Side-chain changes in a minibinder against a DUF2802 domain-containing protein

The target is a DUF2802 domain-containing protein from unclassified Candidatus Rokubacteria.

Target sequence, possibly one domain of the protein: MTRPGLYLIALAVLLSSGAAWGADTLGDRAAAIERASTEPDGMRVVLGHISRKLAIPVEKLRTEHQQIGLGWGDLFIAHRLAKETRLTVEQLAGELRSGRTWDEIARAHKVDPAPLIVEIQQSQDAIDRRAEDKSPNPMTLSGPGPGQPSASGLGGAGPQRRY

Starting binder sequence: SLLEALFEALFEAFWDILSNIFNQEFEARMREEDARSDALGSGAFTEATYYAAVEEYNRWAKEFKREMREDFRRMRREVERALQ

In silico complex, binder last:
Amino acid sequence: MTRPGLYLIALAVLLSSGAAWGADTLGDRAAAIERASTEPDGMRVVLGHISRKLAIPVEKLRTEHQQIGLGWGDLFIAHRLAKETRLTVEQLAGELRSGRTWDEIARAHKVDPAPLIVEIQQSQDAIDRRAEDKSPNPMTLSGPGPGQPSASGLGGAGPQRRY
Amino acid sequence: SLLEALFEALFEAFWDILSNIFNQEFEARMREEDARSDALGSGAFTEATYYAAVEEYNRWAKEFKREMREDFRRMRREVERALQ
Repeated sequence: MTRPGLYLIALAVLLSSGAAWGADTLGDRAAAIERASTEPDGMRVVLGHISRKLAIPVEKLRTEHQQIGLGWGDLFIAHRLAKETRLTVEQLAGELRSGRTWDEIARAHKVDPAPLIVEIQQSQDAIDRRAEDKSPNPMTLSGPGPGQPSASGLGGAGPQRRY
Repeated sequence: SLLEALFEALFEAFWDILSNIFNQEFEARMREEDARSDALGSGAFTEATYYAAVEEYNRWAKEFKREMREDFRRMRREVERALQ
């Protein structure tokens, strides 16, 4: 699909969007993402999503998780706030460890938490959808299906398919 | 200027929508590759192949976003000229 075609799709989505309002907090979104990271394969899905959403290399996020000591949910919010402020992730982690909530930190630095909560909830929904699809649910792992699915139909194309 | 602020806001809104679409497509593709690997018992889908795909996506998305920003800057300039 060409870029102009994608812009038309985005415009249609924008024009059809309704406002979504919730009573959630940034802390609630961080906790939900942290819980998702503890599911089977959950850390992989959460880390990969955060990397793609924020355009941050996986290894940088992994190093920060280990060295700064933030959970994955808190690390996500810290990077999002760092993009909106002149603060580093380390400075934001320090403010969190001082006992302030993410919402208080955001407001103190003139960032409205409401749009961020919506954005992160969309990320949570995407993460949960992938985790649910990987669950060994008997209904999704139906026994020998009719004739066994074709292997070529399940994923013959790799990312580097040429020609 | 007011026009600059408008086009920056439009860019950010469009990018938010497009990046969510691209993310959903990426995740759907990873689910298909994982399911195929599981069905075949091959082990072809691994943590390493997943993170390699994430990094490939990040390179592509960075270039797409850069081109999109240039497109929006060009559109702004066309509007500025029309308003002269």

Every structure and effect described here is a computational prediction, and none has been confirmed by experiment.

1. Problem: True or false: E56A+D71E is predicted to cost the starting binder some of its binding. Solution: True, and the predicted loss is large. The binder's D71 forms a salt bridge with target R3 and both hydrogen-bonds to and rests against target Y7, while its E56 has no steady partner. Glutamate keeps the charge but may be too long for this arrangement. The mutant cannot be placed reliably on the target, and neither change can be blamed alone. The starting design remains the current lead.

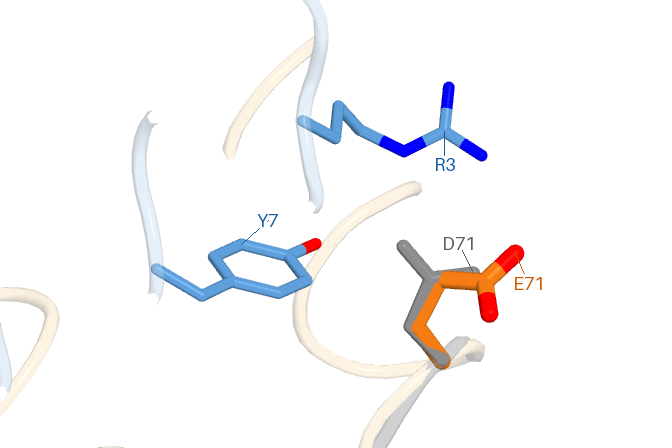
D71E overlaid on the earlier pose, with the old side chain gray, the new one orange, and target R3 and Y7 blue. The close-ups each come from a single predicted structure, whose polar contacts are dashed; only those that persist from model to model count as bonds in the text.

2. Problem: Can you tell me whether N58Y improves or worsens predicted binding? Solution: It worsens it greatly in the prediction. The binder's N58 hydrogen-bonds to target S51 and lies against target R52. A tyrosine ring probably cannot fit where the small amide does, although the mutant gives no trustworthy complex in which to check. N58 stays.

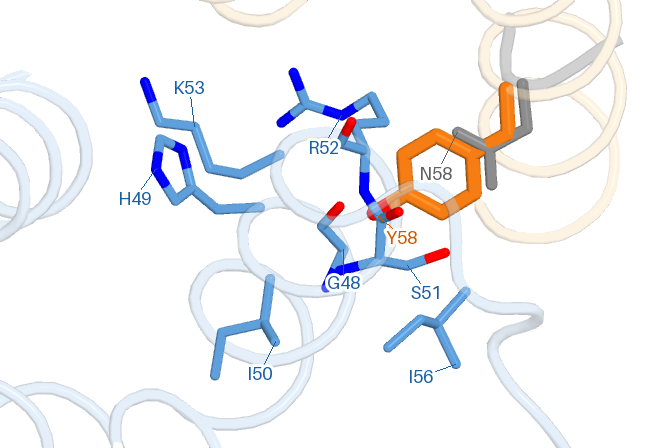
N58Y overlaid on the earlier pose, near target S51, R52 and K53.

3. Problem: What would you expect if R29K+E55R were applied to the binder? Solution: Expect much weaker binding. The binder's R29 has no consistent contact, but its E55 hydrogen-bonds to the backbone of target V58. An arginine side chain cannot accept a hydrogen bond as a carboxylate does, so E55R is the likelier cause. With paired changes and no dependable pose, that is only an inference. Both are dropped.

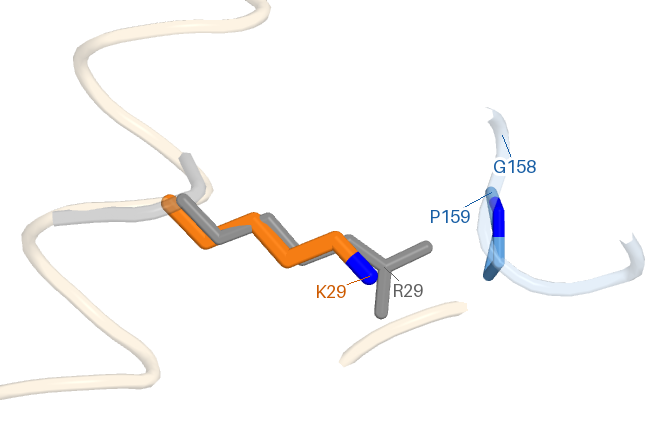
R29K overlaid on the earlier pose, with target G158 and P159.

4. Problem: In which direction does D34P+R36K push predicted binding? Solution: Steeply downward, by the calculation. Proline removes the charge that binder D34 uses in a salt bridge with target K134, and it may also distort the first helix. The binder's R36 has no regular partner and lysine keeps its charge, though its share is not isolated. The mutant's placement is uncertain, and the current lead stands.

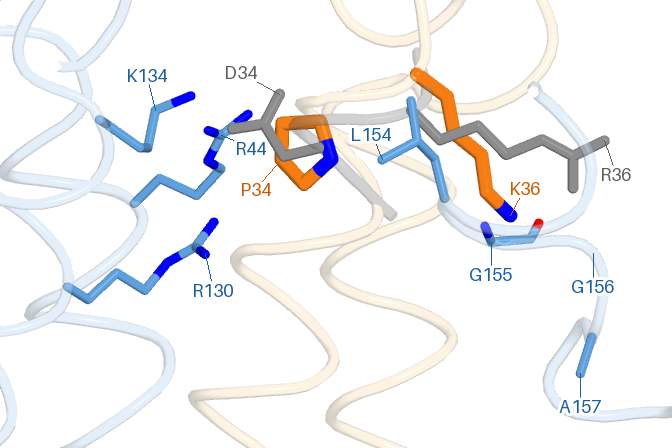
D34P+R36K overlaid on the earlier pose, with target residues including R44, R130 and K134.

5. Problem: True or false: E55K would lower the binder's predicted affinity. Solution: True, predicted affinity falls, and the change is not kept. Lysine replaces the carboxylate that bonds to the backbone of target V58, and no convincing complex emerges. This time the change comes alone, which supports the idea that binder position 55 needs a hydrogen-bond acceptor and is poorly served by a positive charge.

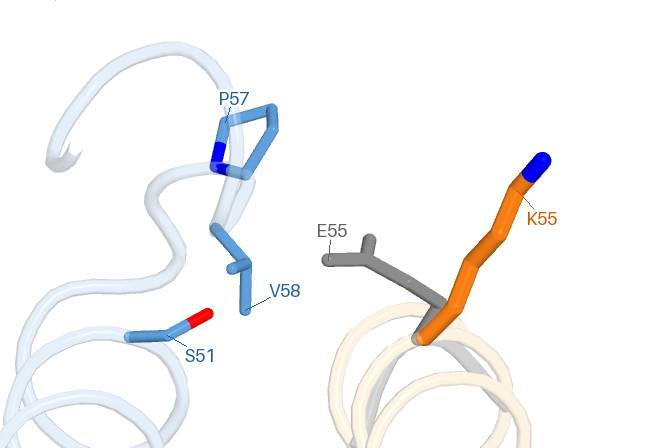
E55K overlaid on the earlier pose, near target S51, P57 and V58.

6. Problem: Does D34N+E55D improve or worsen predicted binding? Solution: It makes predicted binding far worse. Both changes look mild, but asparagine gives up the salt bridge to target K134, and the shorter aspartate may not reach the backbone of target V58. Charge, reach or both could matter; the mutant has no reliable pose to inspect. Neither change carries forward.

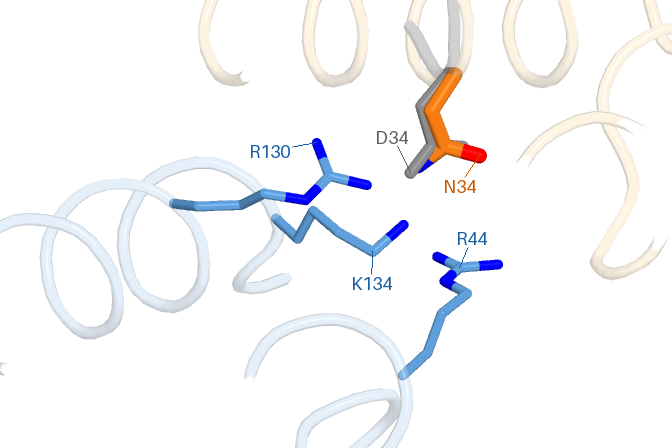
D34N overlaid on the earlier pose, with target R44, R130 and K134.

7. Problem: What would you expect if the Y50V mutant were tested against the target? Solution: Much weaker binding is expected. The binder's Y50 lies against target R44, and an aromatic ring offers arginine a broad surface. Valine is far smaller and less comfortable in a helix, either of which could explain why the mutant finds no clear position on the target. Y50 stays.

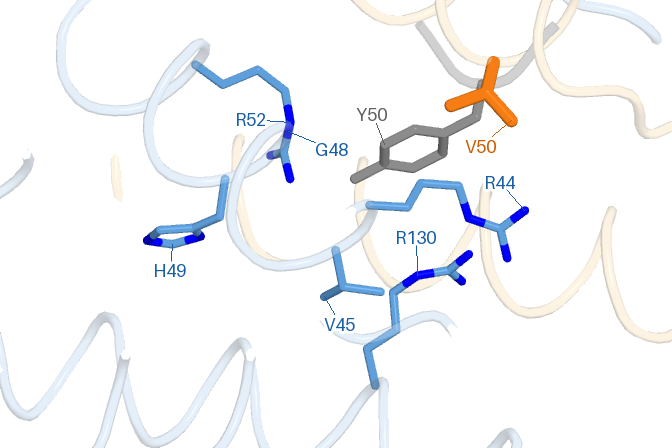
Y50V overlaid on the earlier pose, near target R44, V45, G48 and R52.

8. Problem: In which direction does Q24D push predicted binding? Solution: Upward, with a large predicted gain. The binder's Q24 has no steady contact, whereas D24 forms a salt bridge with target R129. The binder also shifts: its E47 leaves target R44, and its D34 no longer has a consistent partner. Giving an idle position a charge that complements a nearby arginine plausibly outweighs those losses. This mutant becomes the current lead.

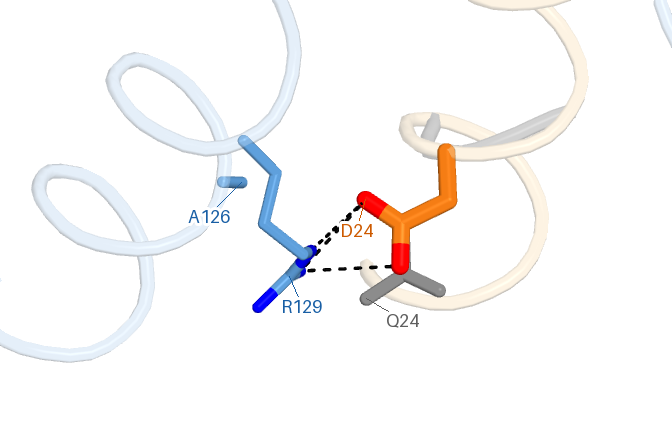
Q24D with target A126 and R129, the old binder overlaid on the new pose.

9. Problem: True or false: F14A would cost the current lead some predicted binding. Solution: False; predicted binding is about the same. The binder's F14 nestles against target Y7, A10, L11 and L14, while alanine only grazes target A10. The pose moves, and binder Y50 gains a hydrogen bond to target R52. Either the ring contributes less than its contacts suggest or the rearrangement compensates. The change is not adopted.

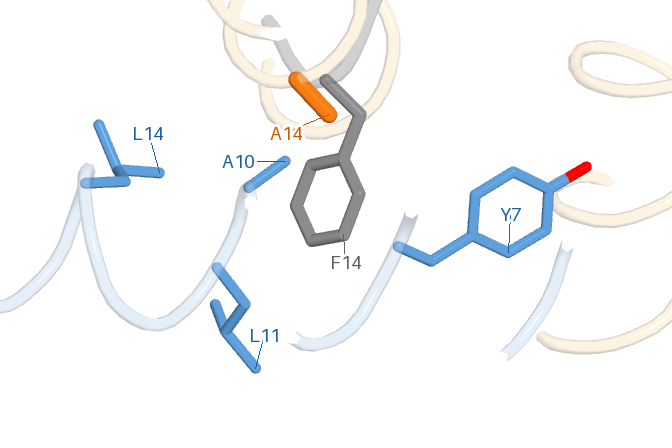
F14A beside target Y7, A10, L11 and L14.

10. Problem: Can you tell me whether I17A+N23E improves or worsens predicted binding? Solution: It worsens the prediction, so both changes are dropped. The binder's I17 touches target A10, V13 and L14, and alanine loses V13. Its N23 hydrogen-bonds to target H49 and R52; glutamate keeps the H49 bond and forms salt bridges with target R52 and R130. In the shifted pose, binder D24 and Y50 gain bonds to target R130 and R52 respectively, while binder N20 loses target Q122 and binder V54 loses target R52. The new salt bridges apparently cannot offset the losses, though neither change is tested alone.

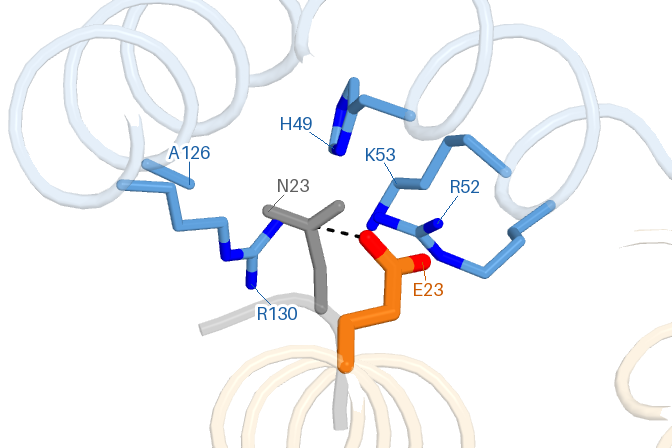
N23E among target H49, R52, K53, A126 and R130.

11. Problem: What would you expect from applying D34G+Y50R? Solution: Expect far weaker binding. Arginine at binder position 50 would put a positive charge where the ring meets target R44. The binder's D34 has no stable contact to lose in the current lead, but glycine could loosen its helix. Both explanations are tentative, since the complex cannot be modelled with confidence. The mutant is set aside.

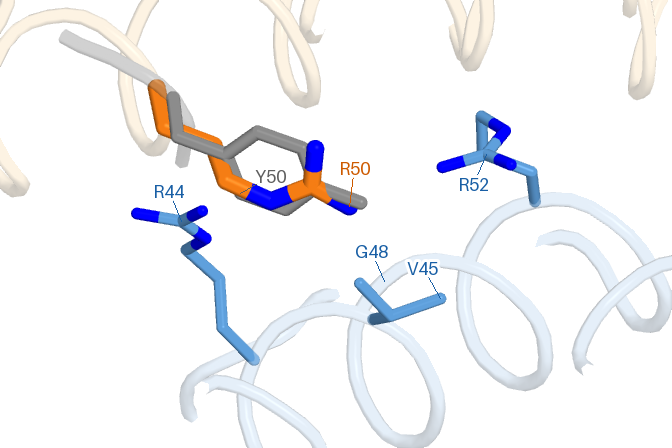
Y50R overlaid on the earlier pose, near target R44, V45, G48 and R52.

12. Problem: Which way does F14T+D34E move predicted binding? Solution: Upward; the prediction improves. Threonine gives up the ring's packing and only brushes target Y7 and A10. With the pose adjusted, binder E34 forms salt bridges to target R44 and R130 that D34 lacks, despite lying near the like charge of target D41. Longer reach is a plausible explanation, given that F14A is neutral, but neither change is isolated. Both join Q24D in the current lead.

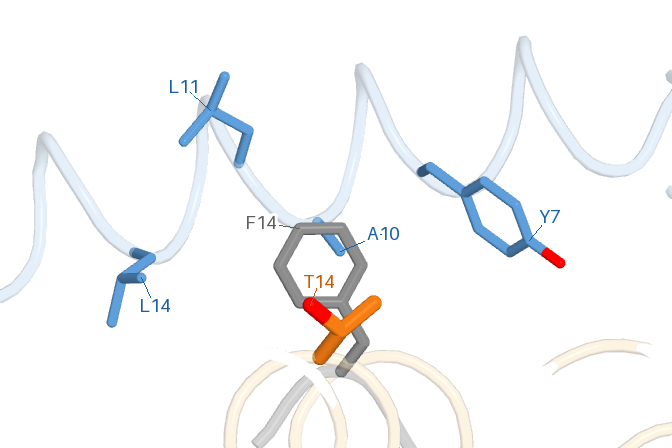
F14T beside target Y7, A10, L11 and L14.

13. Problem: True or false: N58Y would cost this updated lead some predicted binding. Solution: True, predicted binding drops sharply. The binder's N58 still hydrogen-bonds to target S51, and tyrosine again leaves the binder without a credible placement. The same result in two backgrounds suggests that this site needs a compact polar side chain. N58 is retained.

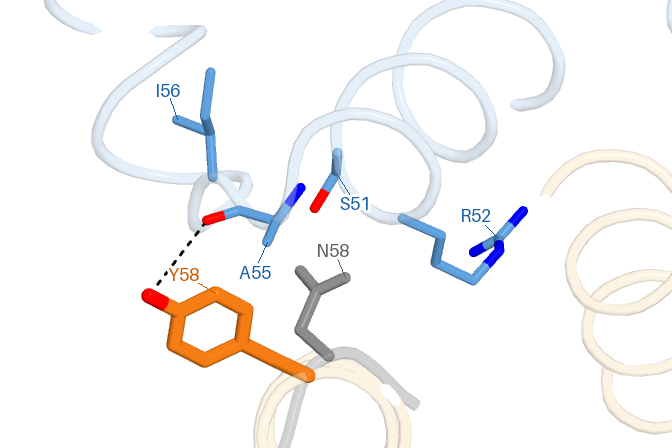
N58Y with target S51, R52, A55 and I56.

14. Problem: Does R31D improve or worsen predicted binding? Solution: Neither; it looks neutral in the prediction. The binder's R31 hydrogen-bonds to the backbone of target R129 and R130 and leans on target R130 and D133, at the price of sitting near R130's positive charge. Aspartate swaps all this for a salt bridge with target R130, and a shift brings binder F45 against target R44. The trade seems roughly even, and the current lead keeps R31.

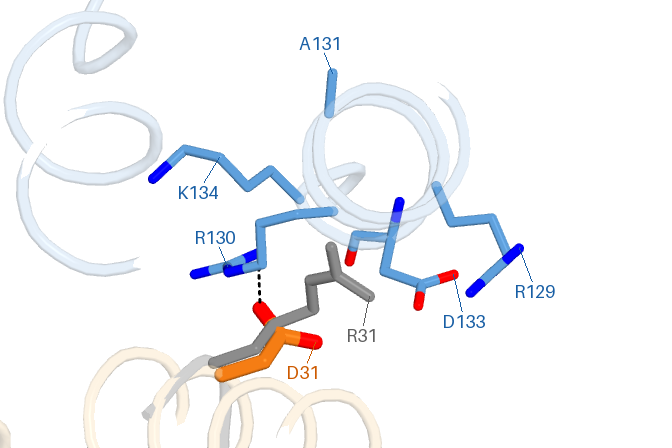
R31D near target R129, R130, D133 and K134.

15. Problem: What would you expect if R29N+E56N were tested against the target? Solution: Expect roughly unchanged binding. In the current lead, binder R29 skims target P146, Q148 and G158, and binder E56 skims target G158 and P159. After a shift, the binder's N29 rests on target S150 and its N56 has no lasting contact. These glancing contacts near the target's C-terminus appear to matter little. Neither change is kept.

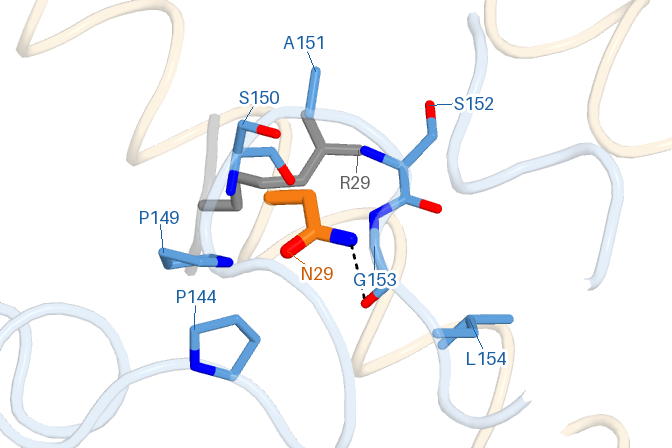
R29N near target P149, S150 and A151.

16. Problem: In which direction does V54Y+M68Y push predicted binding? Solution: Downward, with a large predicted loss. The binder's V54 fits against target G48, R52 and V58, and its M68 lies on target Y7. Helices can approach closely at a glycine, so tyrosine at position 54 may wedge them apart. M68Y could also crowd its site, and the mutant's pose is too uncertain to tell. The current lead stands.

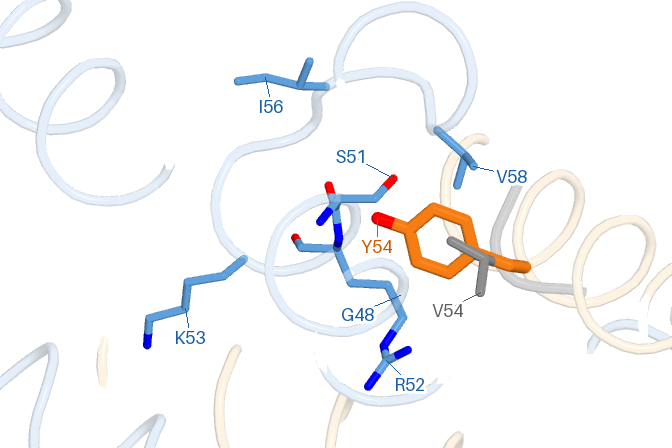
V54Y overlaid on the earlier pose, near target G48, S51, R52 and V58.

17. Problem: True or false: T14V would cost the binder some predicted binding. Solution: False; predicted binding is retained. Replacing threonine's hydroxyl with a methyl turns a light touch into packing against target Y7, A10 and L11, and the pose shifts so that binder A13 meets target L14. The added contacts bring no clear benefit, consistent with a tolerant position. The binder keeps T14.

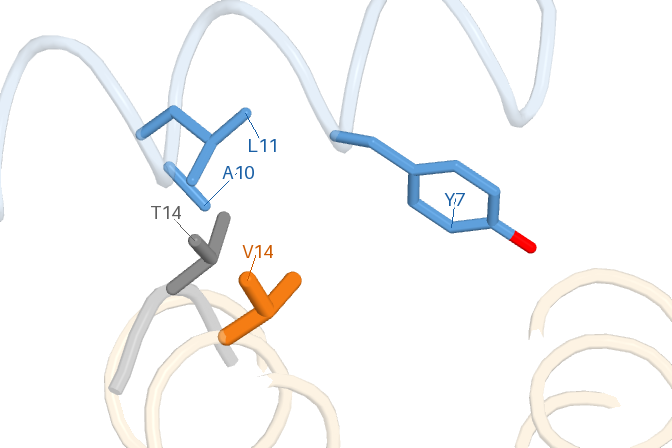
T14V beside target Y7, A10 and L11.

The best design overall carries F14T+Q24D+D34E. It has a confidently modelled interface and is predicted to bind far better than the start.

Final binder sequence: SLLEALFEALFEATWDILSNIFNDEFEARMREEEARSDALGSGAFTEATYYAAVEEYNRWAKEFKREMREDFRRMRREVERALQ

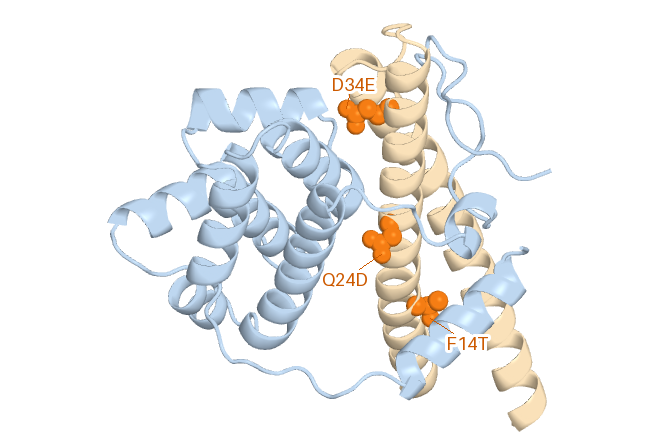
The whole final complex, with the target pale blue, the binder pale orange, and the side chains of F14T+Q24D+D34E as orange spheres.

The predictions favor a binder whose first helix presents well-placed acidic side chains to the target's arginines. Binder D24 pairs with target R129, binder E27 with target R52 and R130, and binder E34 with target R44 and R130. Only D24 has its benefit shown by a single change. Extra acid is no guarantee, since R31D is neutral and I17A+N23E does worse.

On the binder's second helix, the predictions favor an aromatic ring at 50 against target R44, glutamate at 55 for the backbone of target V58, and a small polar side chain at 58 for target S51. Paired changes suggest, less firmly, keeping binder V54 compact, M68 flexible and D71 short. The binder's I17, L18, F22, F64, M68 and F72 cover the hydrophobic face of the target's N-terminal helix, although most are untested. Nearby, binder position 14 accepts large or small side chains.

The changes to avoid, according to the predictions, are a positive charge at binder position 55, a bulky ring at 58 and loss of the ring at 50. Proline or glycine at 34 is also suspect, though each appears only alongside another change.